Designing an antibody against a phage tail assembly protein

The target is a phage tail assembly protein from Pasteurellaceae, or possibly one domain of it.

Target sequence: MSNQAVETLKNLRVYTTYQLKHPVDLADGTRLTEINLRRLKGKDLGDFEEKRLDSKHEYQMVKFFVNRLSNLTFEDIDELDGIDINGLTVLIVDLLLEGKPKASES

Starting antibody Fv: VH: QVQLVQSGAEVKKPGASVKVSCKASGYDFDILFIHWVRQAPGQGLEWMGYIFLNIGYTKYNEKFRGKATMTSDTSASTAYMELSSLRSDDTAVYYCARWSLITLALDYWGQGTTVTVSS VL: DIVMTQSPSTLSASVGDRVTITCKASQDISNRLAWYQQKPGKAPKLLISDASKLQSGVPSRFSGSGSGTEFTLTISSLQPDDFATYFCQQGYYLPTTFGQGTKLEIK

Co-folded model of the target and the binder:
């Protein structure tokens, strides 16, 4: 495996983890307790620019971000508690505005 | 239509504190980020921080940590900013503005609240 | 903190002129640049987001371009309503920061 391939796999690795306040049981029988998010890349930013929502559909932007940066389907995201949707929203905004590797850093 | 309406102008003496309110109204948004921006007389714009109204999560510009305290009343769709230990150089117009995940910018602004600190 | 430097600080122009205002970031901010217009006694108004995305209701004579560290706001044919102060803002890093402003005055 080339050094370039190793670096690509590292870039797909977890950037930060959100711990669910209210774990959910997914349709496949697994219990979701945390959501792993990867870093934003240039393609993600470009794709987000192309997705145009009016202001009353901001939840669809949150759903789009979580689906793009995690392993969750849109259906999985629809099962999350509202408190966790709000927590994910904060984390997504931190990713967009701070560029930090993890939310727990000083 | 989204509107941000701020509390009225305040005149304060040095050492006092002031609390500015920002009420969001219009058609419903489930997500409301309110940023606070100040503008001293004849000066530019300076970002103070934001509050996520939904849960009261705050992020401060470190320059204003200890000076500004942001709070919210989610049921009233209202953000507050309190400035403590006022000095004459705290004289400014203080704006609240909504930040949007769609624009990634401040797309609606309150009318501003003038705070004057004089002895 | 990211320093945003606008030029010129003041610009005098006539109705019908093409004007350009520049904004330079002290480090790469990708396309996370917004432009605001502020008239005396009024709150700022968002004109452009993501360096080039014109906001709804903003006249098409306004345009933005740039990425990385250098950005421009252009008014292709200046109108009387355009006399104001213009601010750029980077939204890539916290604290988000504004340029010092460009005052556009009628000649």
């Amino acid at each position: 495996m080339s050094n370039q391939a190793v670096e690509t796999l590292k870039n797909l690795r977890v950037y930060t983890t959100y711990q669910l306040k209210h774990p959910v049981d997914l349709a496949d029988g697994t219990r979701l307790t945390e959501i792993n998010l990867r870093r934003l890349k240039g393609k993600d930013l470009g794709d987000f620019e192309e997705k145009r929502l009016d202001s009353k559909h901001e939840y669809q932007m949150v759903k789009f971000f979580v689906n793009r940066l995690s392993n969750l389907t849109f259906e999985d995201i629809d099962e999350l508690d509202g408190i966790d949707i709000n927590g994910l929203t904060v984390l997504i905004v931190d990713l967009l505005l701070e560029g930090k590797p993890k939310a727990s850093e000083s | 239509q989204v509107q941000l309406v701020q509390s009225g102008a305040e005149v304060k003496k040095p050492g006092a504190s002031v609390k500015v309110s920002c009420k969001a109204s219009g058609y419903d948004f489930d997500i409301l980020f309110i940023h606070w921006v100040r503008q001293a007389p004849g000066q530019g714009l300076e970002w103070m921080g934001y509050i996520f109204l939904n849960i009261g999560y705050t992020k401060y510009n470190e320059k204003f940590r200890g000076k500004a305290t942001m709070t919210s009343d989610t049921s009233a769709s209202t953000a507050y900013m309190e400035l403590s230990s006022l000095r004459s150089d705290d004289t400014a117009v203080y704006y609240c503005a909504r930040w949007s995940l769609i624009t990634l910018a401040l797309d609606y602004w309150g009318q501003g609240t003038t705070v004057t600190v004089s002895s | 903190d990211i320093v945003m430097t606008q030029s010129p600080s003041t610009l005098s122009a006539s109705v019908g002129d093409r004007v350009t205002i520049t904004c330079k970031a002290s480090q790469d901010i990708s396309n996370r640049l917004a432009w605001y217009q502020q008239k005396p006694g009024k709150a700022p108004k968002l004109l452009i987001s993501d360096a080039s995305k014109l906001q709804s209701g903003v006249p098409s004579r306004f345009s933005g371009s740039g990425s990385g560290t250098e950005f421009t706001l252009t008014i292709s044919s200046l109108q009387p309503d355009d006399f104001a102060t213009y601010f750029c803002q980077q939204g890539y890093y916290l604290p988000t920061t504004f340029g010092q402003g460009t005052k556009l005055e009628i000649k």

The site is largely helical, with some loops, and mixes acidic target residues such as E58, D94 and E98 with hydrophobic ones such as V90, V93 and L97. Antibody residues are marked heavy-chain or light-chain and numbered sequentially along each chain. All structures and binding effects here are computed, not measured. The starting antibody is the first lead.

Problem: What do heavy-chain F29I and F33T in CDR-H1 do together with I102T in CDR-H3?

Solution: They are predicted to impair binding severely. Originally, heavy-chain F33 rests on target T89 and V93, heavy-chain I102 meets target S55 and E58, and heavy-chain F29 makes little contact. The candidate cannot be placed reliably, so lost hydrophobic packing is only a plausible cause.

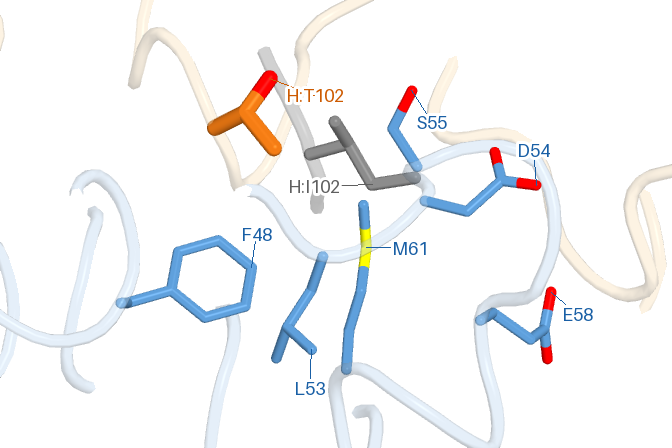
Heavy-chain I102T near target S55 and E58, with the old side chain gray, the new one orange and target residues blue. Dashes in these pictures mark polar contacts in a single prediction; the description keeps to bonds found in a majority of the models.

Problem: How does heavy-chain I31Y in CDR-H1 fare with W99E in CDR-H3?

Solution: Predicted binding is greatly impaired. In the current lead, heavy-chain I31 touches target E58 and T89, while heavy-chain W99 covers target V93 and L97. No dependable pose emerges. A charged glutamate probably suits that hydrophobic patch poorly, though neither mutation is tested alone.

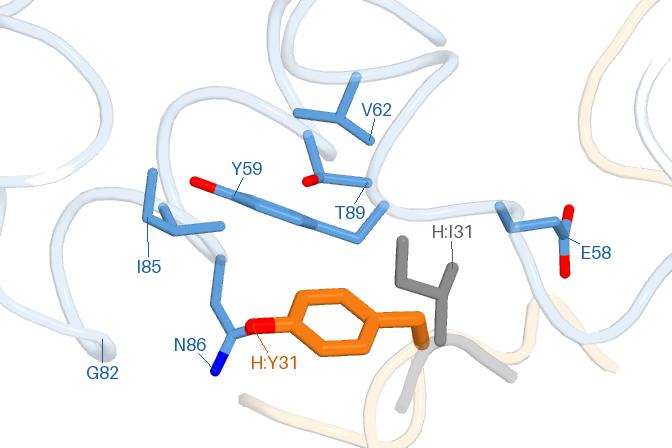
Heavy-chain I31Y, laid onto the earlier pose, near target E58, Y59 and T89.

Problem: What follows from heavy-chain Y50H in CDR-H2 and L101G in CDR-H3?

Solution: The pair is predicted to impair binding. Heavy-chain Y50 hydrogen-bonds to target D94, and heavy-chain L101 lies against target V93 while its backbone bonds to E58. Glycine may sacrifice packing and loosen the loop, but the new pose is uncertain.

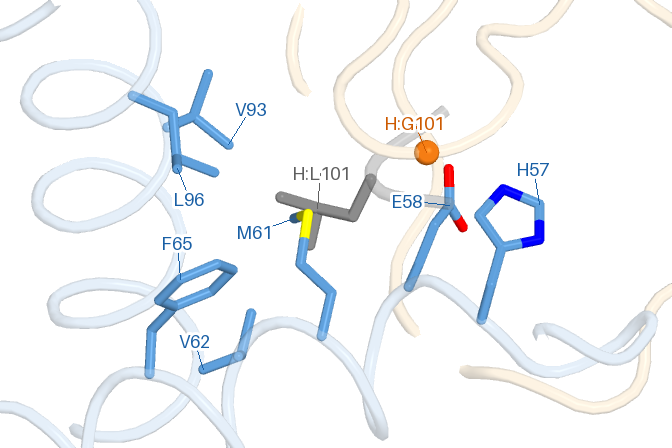
Heavy-chain L101G near target E58, M61 and V93.

Problem: What about light-chain Y93D and L94I in CDR-L3?

Solution: Predicted binding is about the same. Both positions lose backbone hydrogen bonds to target L97, although the isoleucine still leans on that residue. Those bonds appear dispensable.

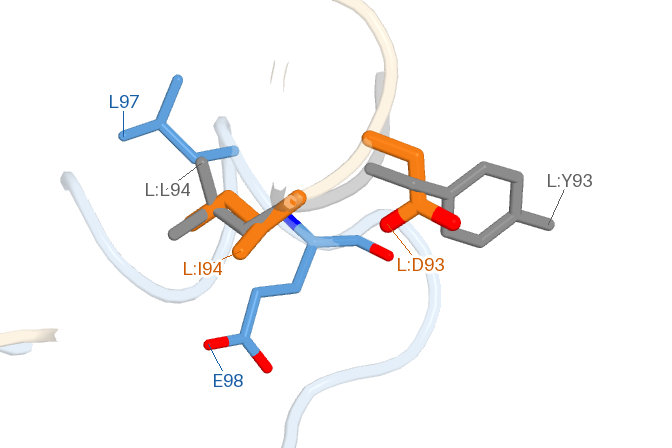
Light-chain Y93D and L94I beside target L97 and E98.

Problem: How does heavy-chain W99I combine with light-chain N31K and R32F in CDR-L1?

Solution: This candidate is expected to impair binding. Where the tryptophan covers target V93 and L97, isoleucine only grazes E58 and L97. The light-chain positions make faint contact at most, before and after. Losing the broad ring may matter, but the light-chain mutations could also contribute.

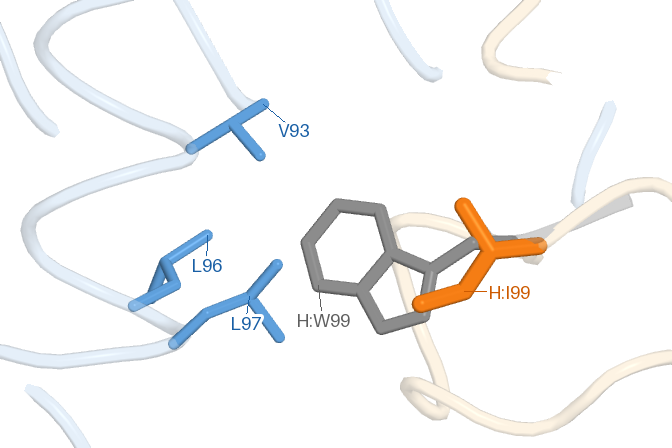
Heavy-chain W99I facing target V93, L96 and L97.

Problem: What happens with light-chain S30R and N31D in CDR-L1?

Solution: Modelled binding hardly changes. The arginine brushes target L45, and the aspartate sits near the similarly charged target E49. Light-chain Y93 gains contact with target A103, while hydrogen bonds to target D94 and L97 are lost. These effects may be small or may cancel.

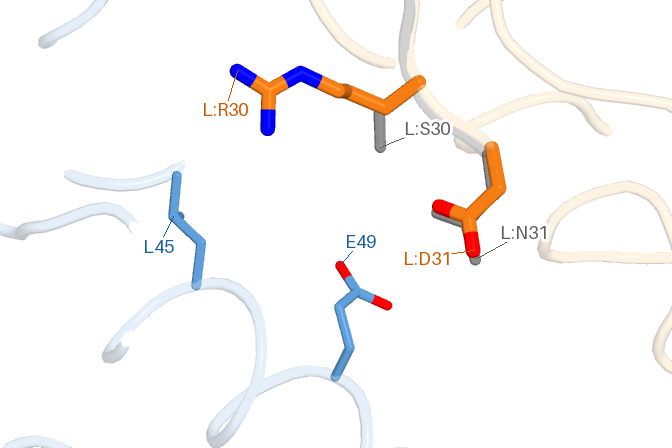
Light-chain S30R and N31D near target L45 and E49, with the old binder laid onto the new pose.

Problem: What is the effect of heavy-chain Y50R with light-chain L94I?

Solution: The prediction stays roughly level. Arginine replaces a hydrogen bond to target D94 with salt bridges to D94 and E98, while isoleucine keeps contact with target E98 but gives up L97. The cost of stripping water from charged groups may offset the new attraction.

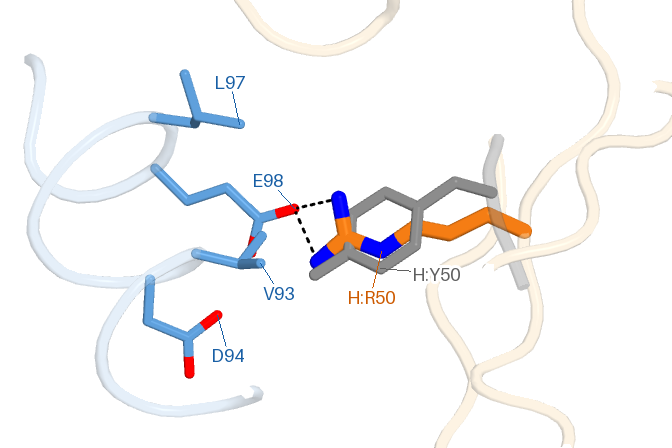
Heavy-chain Y50R beside target D94 and E98.

Problem: How do light-chain N31S, K53R and L94S, one in each CDR, perform?

Solution: They leave predicted binding essentially unchanged. The arginine trades target E49 for L53, near the positive target R52, and the serines make little contact. Heavy-chain F29 picks up target H57. These light-chain positions seem tolerant.

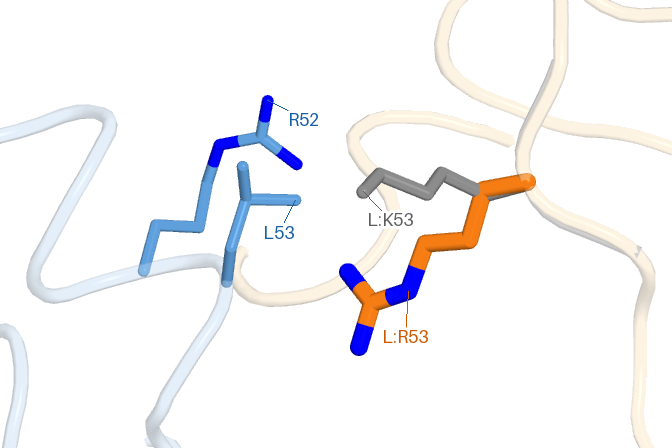
Light-chain K53R near target R52 and L53, with the old binder laid onto the new pose.

Problem: What does light-chain L94W do alone?

Solution: It makes no appreciable difference to computed binding, so the starting antibody remains the current lead. Tryptophan keeps the packing against target L97 but loses the backbone bond and the E98 contact. Heavy-chain Y50 also releases target D94. Extra bulk here apparently offers little.

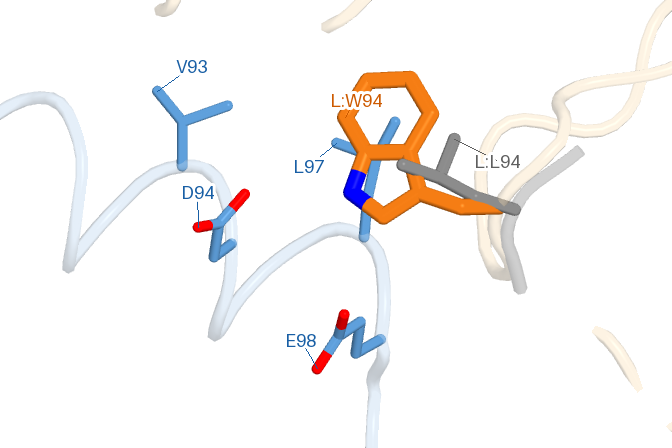
Light-chain L94W near target D94, L97 and E98.

Problem: What comes of heavy-chain S100N and I102V in CDR-H3?

Solution: They are predicted to improve binding, and this candidate becomes the current lead. Serine only skims target E58, whereas asparagine hydrogen-bonds to the backbone of target S55. Valine retains target S55 and E58 and adds L53. Elsewhere, light-chain D50 no longer sits near the acidic target E49, and hydrogen bonds to target D94 and L97 disappear. A closer fit to the target loop may explain the joint gain.

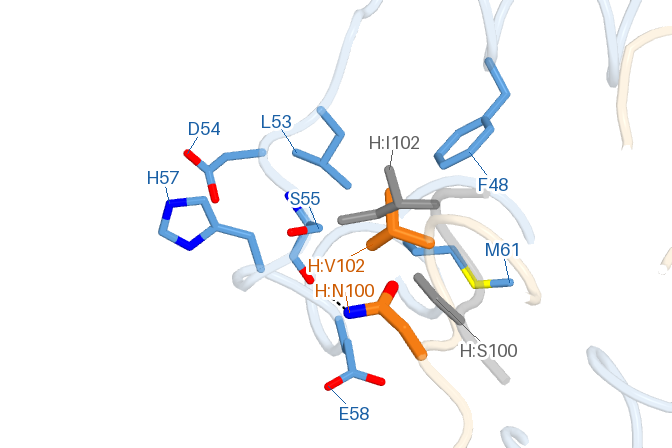
Heavy-chain S100N and I102V beside target L53, S55 and E58.

Problem: How does the current lead respond to heavy-chain I31N plus Y57S and K59Y in CDR-H2?

Solution: Predicted binding is sharply impaired, and the pose shifts. Asparagine loosens the contact with target E58, serine gives up packing on target V90 and a hydrogen bond to D94, and tyrosine loses the lysine's salt bridges to target D94 and E98. Any of these losses could contribute.

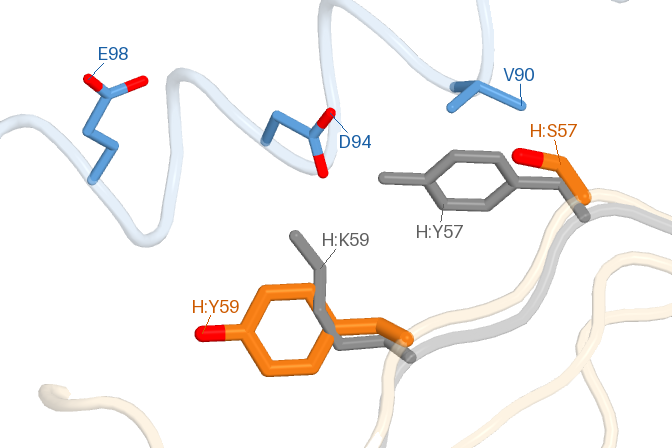
Heavy-chain Y57S and K59Y near target V90, D94 and E98.

Problem: What results from heavy-chain Y50V and N54Y in CDR-H2 with light-chain G91A in CDR-L3?

Solution: A large impairment of binding is predicted, with a different pose. Heavy-chain position 54 leaves target N86 for E58, the valine settles on target L97, and the alanine has no stable partner. The small polar asparagine may help orient the antibody, though its role is not isolated.

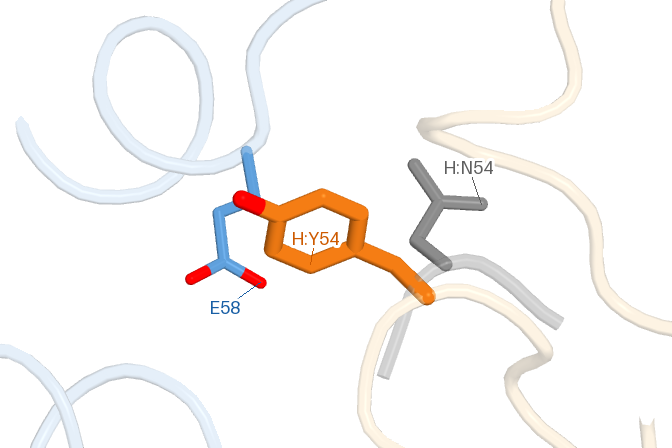
Heavy-chain N54Y near target E58, with the old binder laid onto the new pose.

Problem: What does light-chain R32I do by itself?

Solution: This mutation is predicted to impair binding greatly. Arginine only brushes target F48, and isoleucine makes no lasting contact. The contacts do not explain so large an effect.

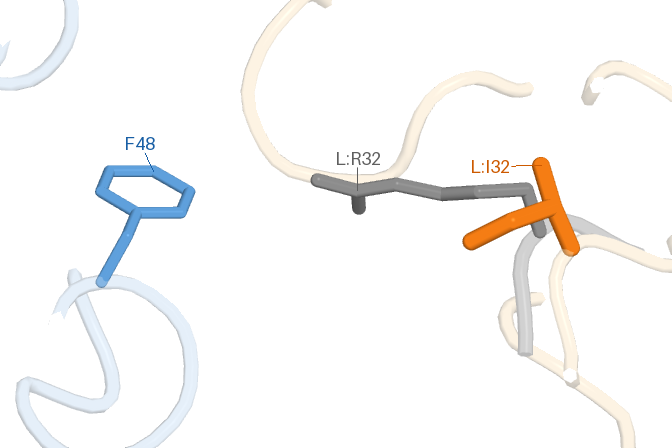
Light-chain R32I near target F48.

Problem: And heavy-chain I31F by itself?

Solution: Binding is predicted to improve, and the mutation joins the current lead. Isoleucine at this stage packs only against target E58, while phenylalanine also reaches Y59, V62, I85 and T89. Its ring appears to fill a hollow between helices, outweighing the loss of contact between heavy-chain F52 and target T89.

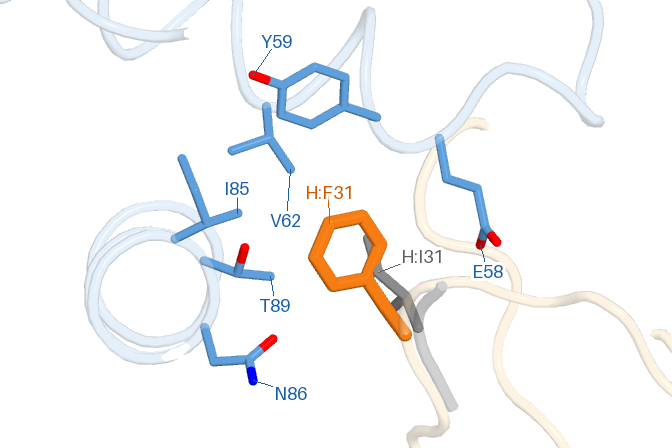
Heavy-chain I31F among target E58, Y59, V62, I85 and T89.

Problem: How does heavy-chain F33Y fare alongside light-chain R32K and, in CDR-L3, T96S?

Solution: Together they are predicted to improve binding, and all are kept. Tyrosine preserves the ring's contacts with target T89 and V93, lysine grazes target E49, and light-chain position 96 stays out of steady contact. Heavy-chain F52, Y57 and N100 gain packing, while losses include the salt bridge from heavy-chain K59 to target D94. The benefit may reflect a subtle resettling, and no single mutation can be credited.

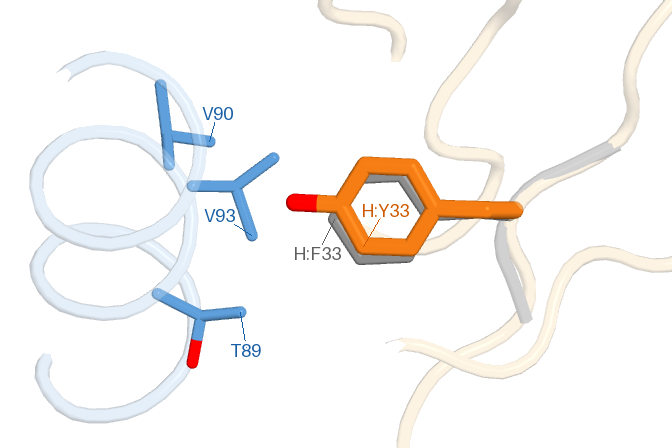
Heavy-chain F33Y beside target T89, V90 and V93.

Problem: What about heavy-chain L101F with light-chain G91N and Y92N in CDR-L3?

Solution: The combination is predicted to impair binding severely. Phenylalanine adds target V62 and V93 to the leucine's contacts, and light-chain position 91 remains marginal. However, light-chain position 92 loses its packing and backbone bond with target K100, and heavy-chain N100 lets go of target S55. These losses may outweigh the added contacts.

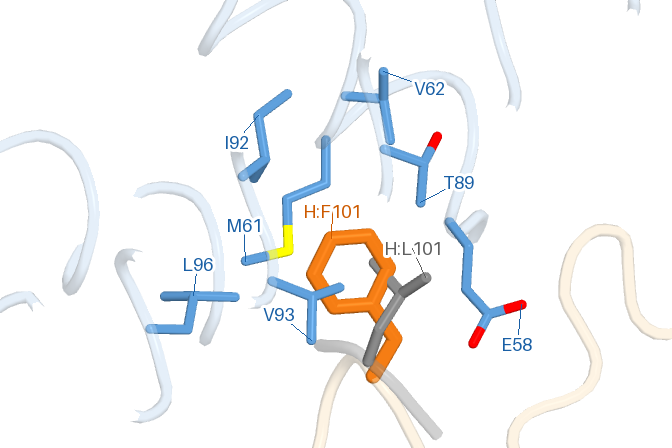
Heavy-chain L101F among target E58, M61, V62 and V93.

The best design carries heavy-chain I31F, F33Y, S100N and I102V with light-chain R32K and T96S. It is predicted to bind far better than the start, with a confidently modelled interface.

Final sequence: VH: QVQLVQSGAEVKKPGASVKVSCKASGYDFDFLYIHWVRQAPGQGLEWMGYIFLNIGYTKYNEKFRGKATMTSDTSASTAYMELSSLRSDDTAVYYCARWNLVTLALDYWGQGTTVTVSS VL: DIVMTQSPSTLSASVGDRVTITCKASQDISNKLAWYQQKPGKAPKLLISDASKLQSGVPSRFSGSGSGTEFTLTISSLQPDDFATYFCQQGYYLPSTFGQGTKLEIK

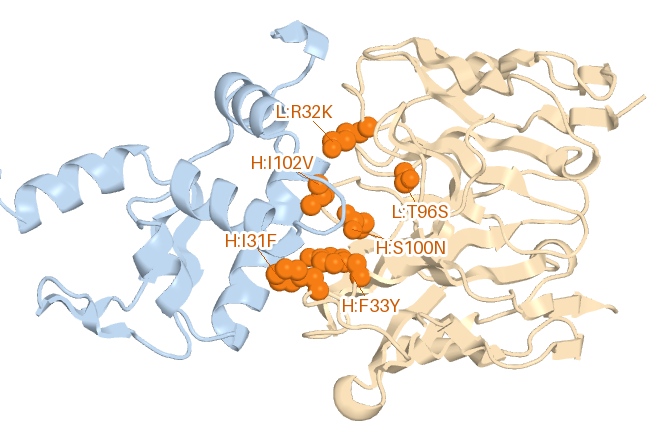
The final complex, with the target pale blue, the antibody pale orange and the mutated side chains as orange spheres.

The predictions favor an interface carried mainly by the heavy chain, with aromatic rings against the target helices. The clearest case is heavy-chain F31, beside target Y59, V62 and I85. Combined mutations also support rings at heavy-chain 33, 57 and 99, over target T89, V90, V93 and L97, and the pairing of heavy-chain N100 and V102 along the target loop from L53 to S55. Heavy-chain N54 supplies a hydrogen bond to target N86, while the positive heavy-chain R98 and K59 meet target E58 and E98.

The predictions also favor keeping leucine at heavy-chain 101, tyrosine at light-chain 92 and a long, positive side chain at light-chain 32, whereas light-chain 94 accepts varied residues. They argue against stripping away the central rings, or adding bulk and salt bridges on the assumption that more contacts must help.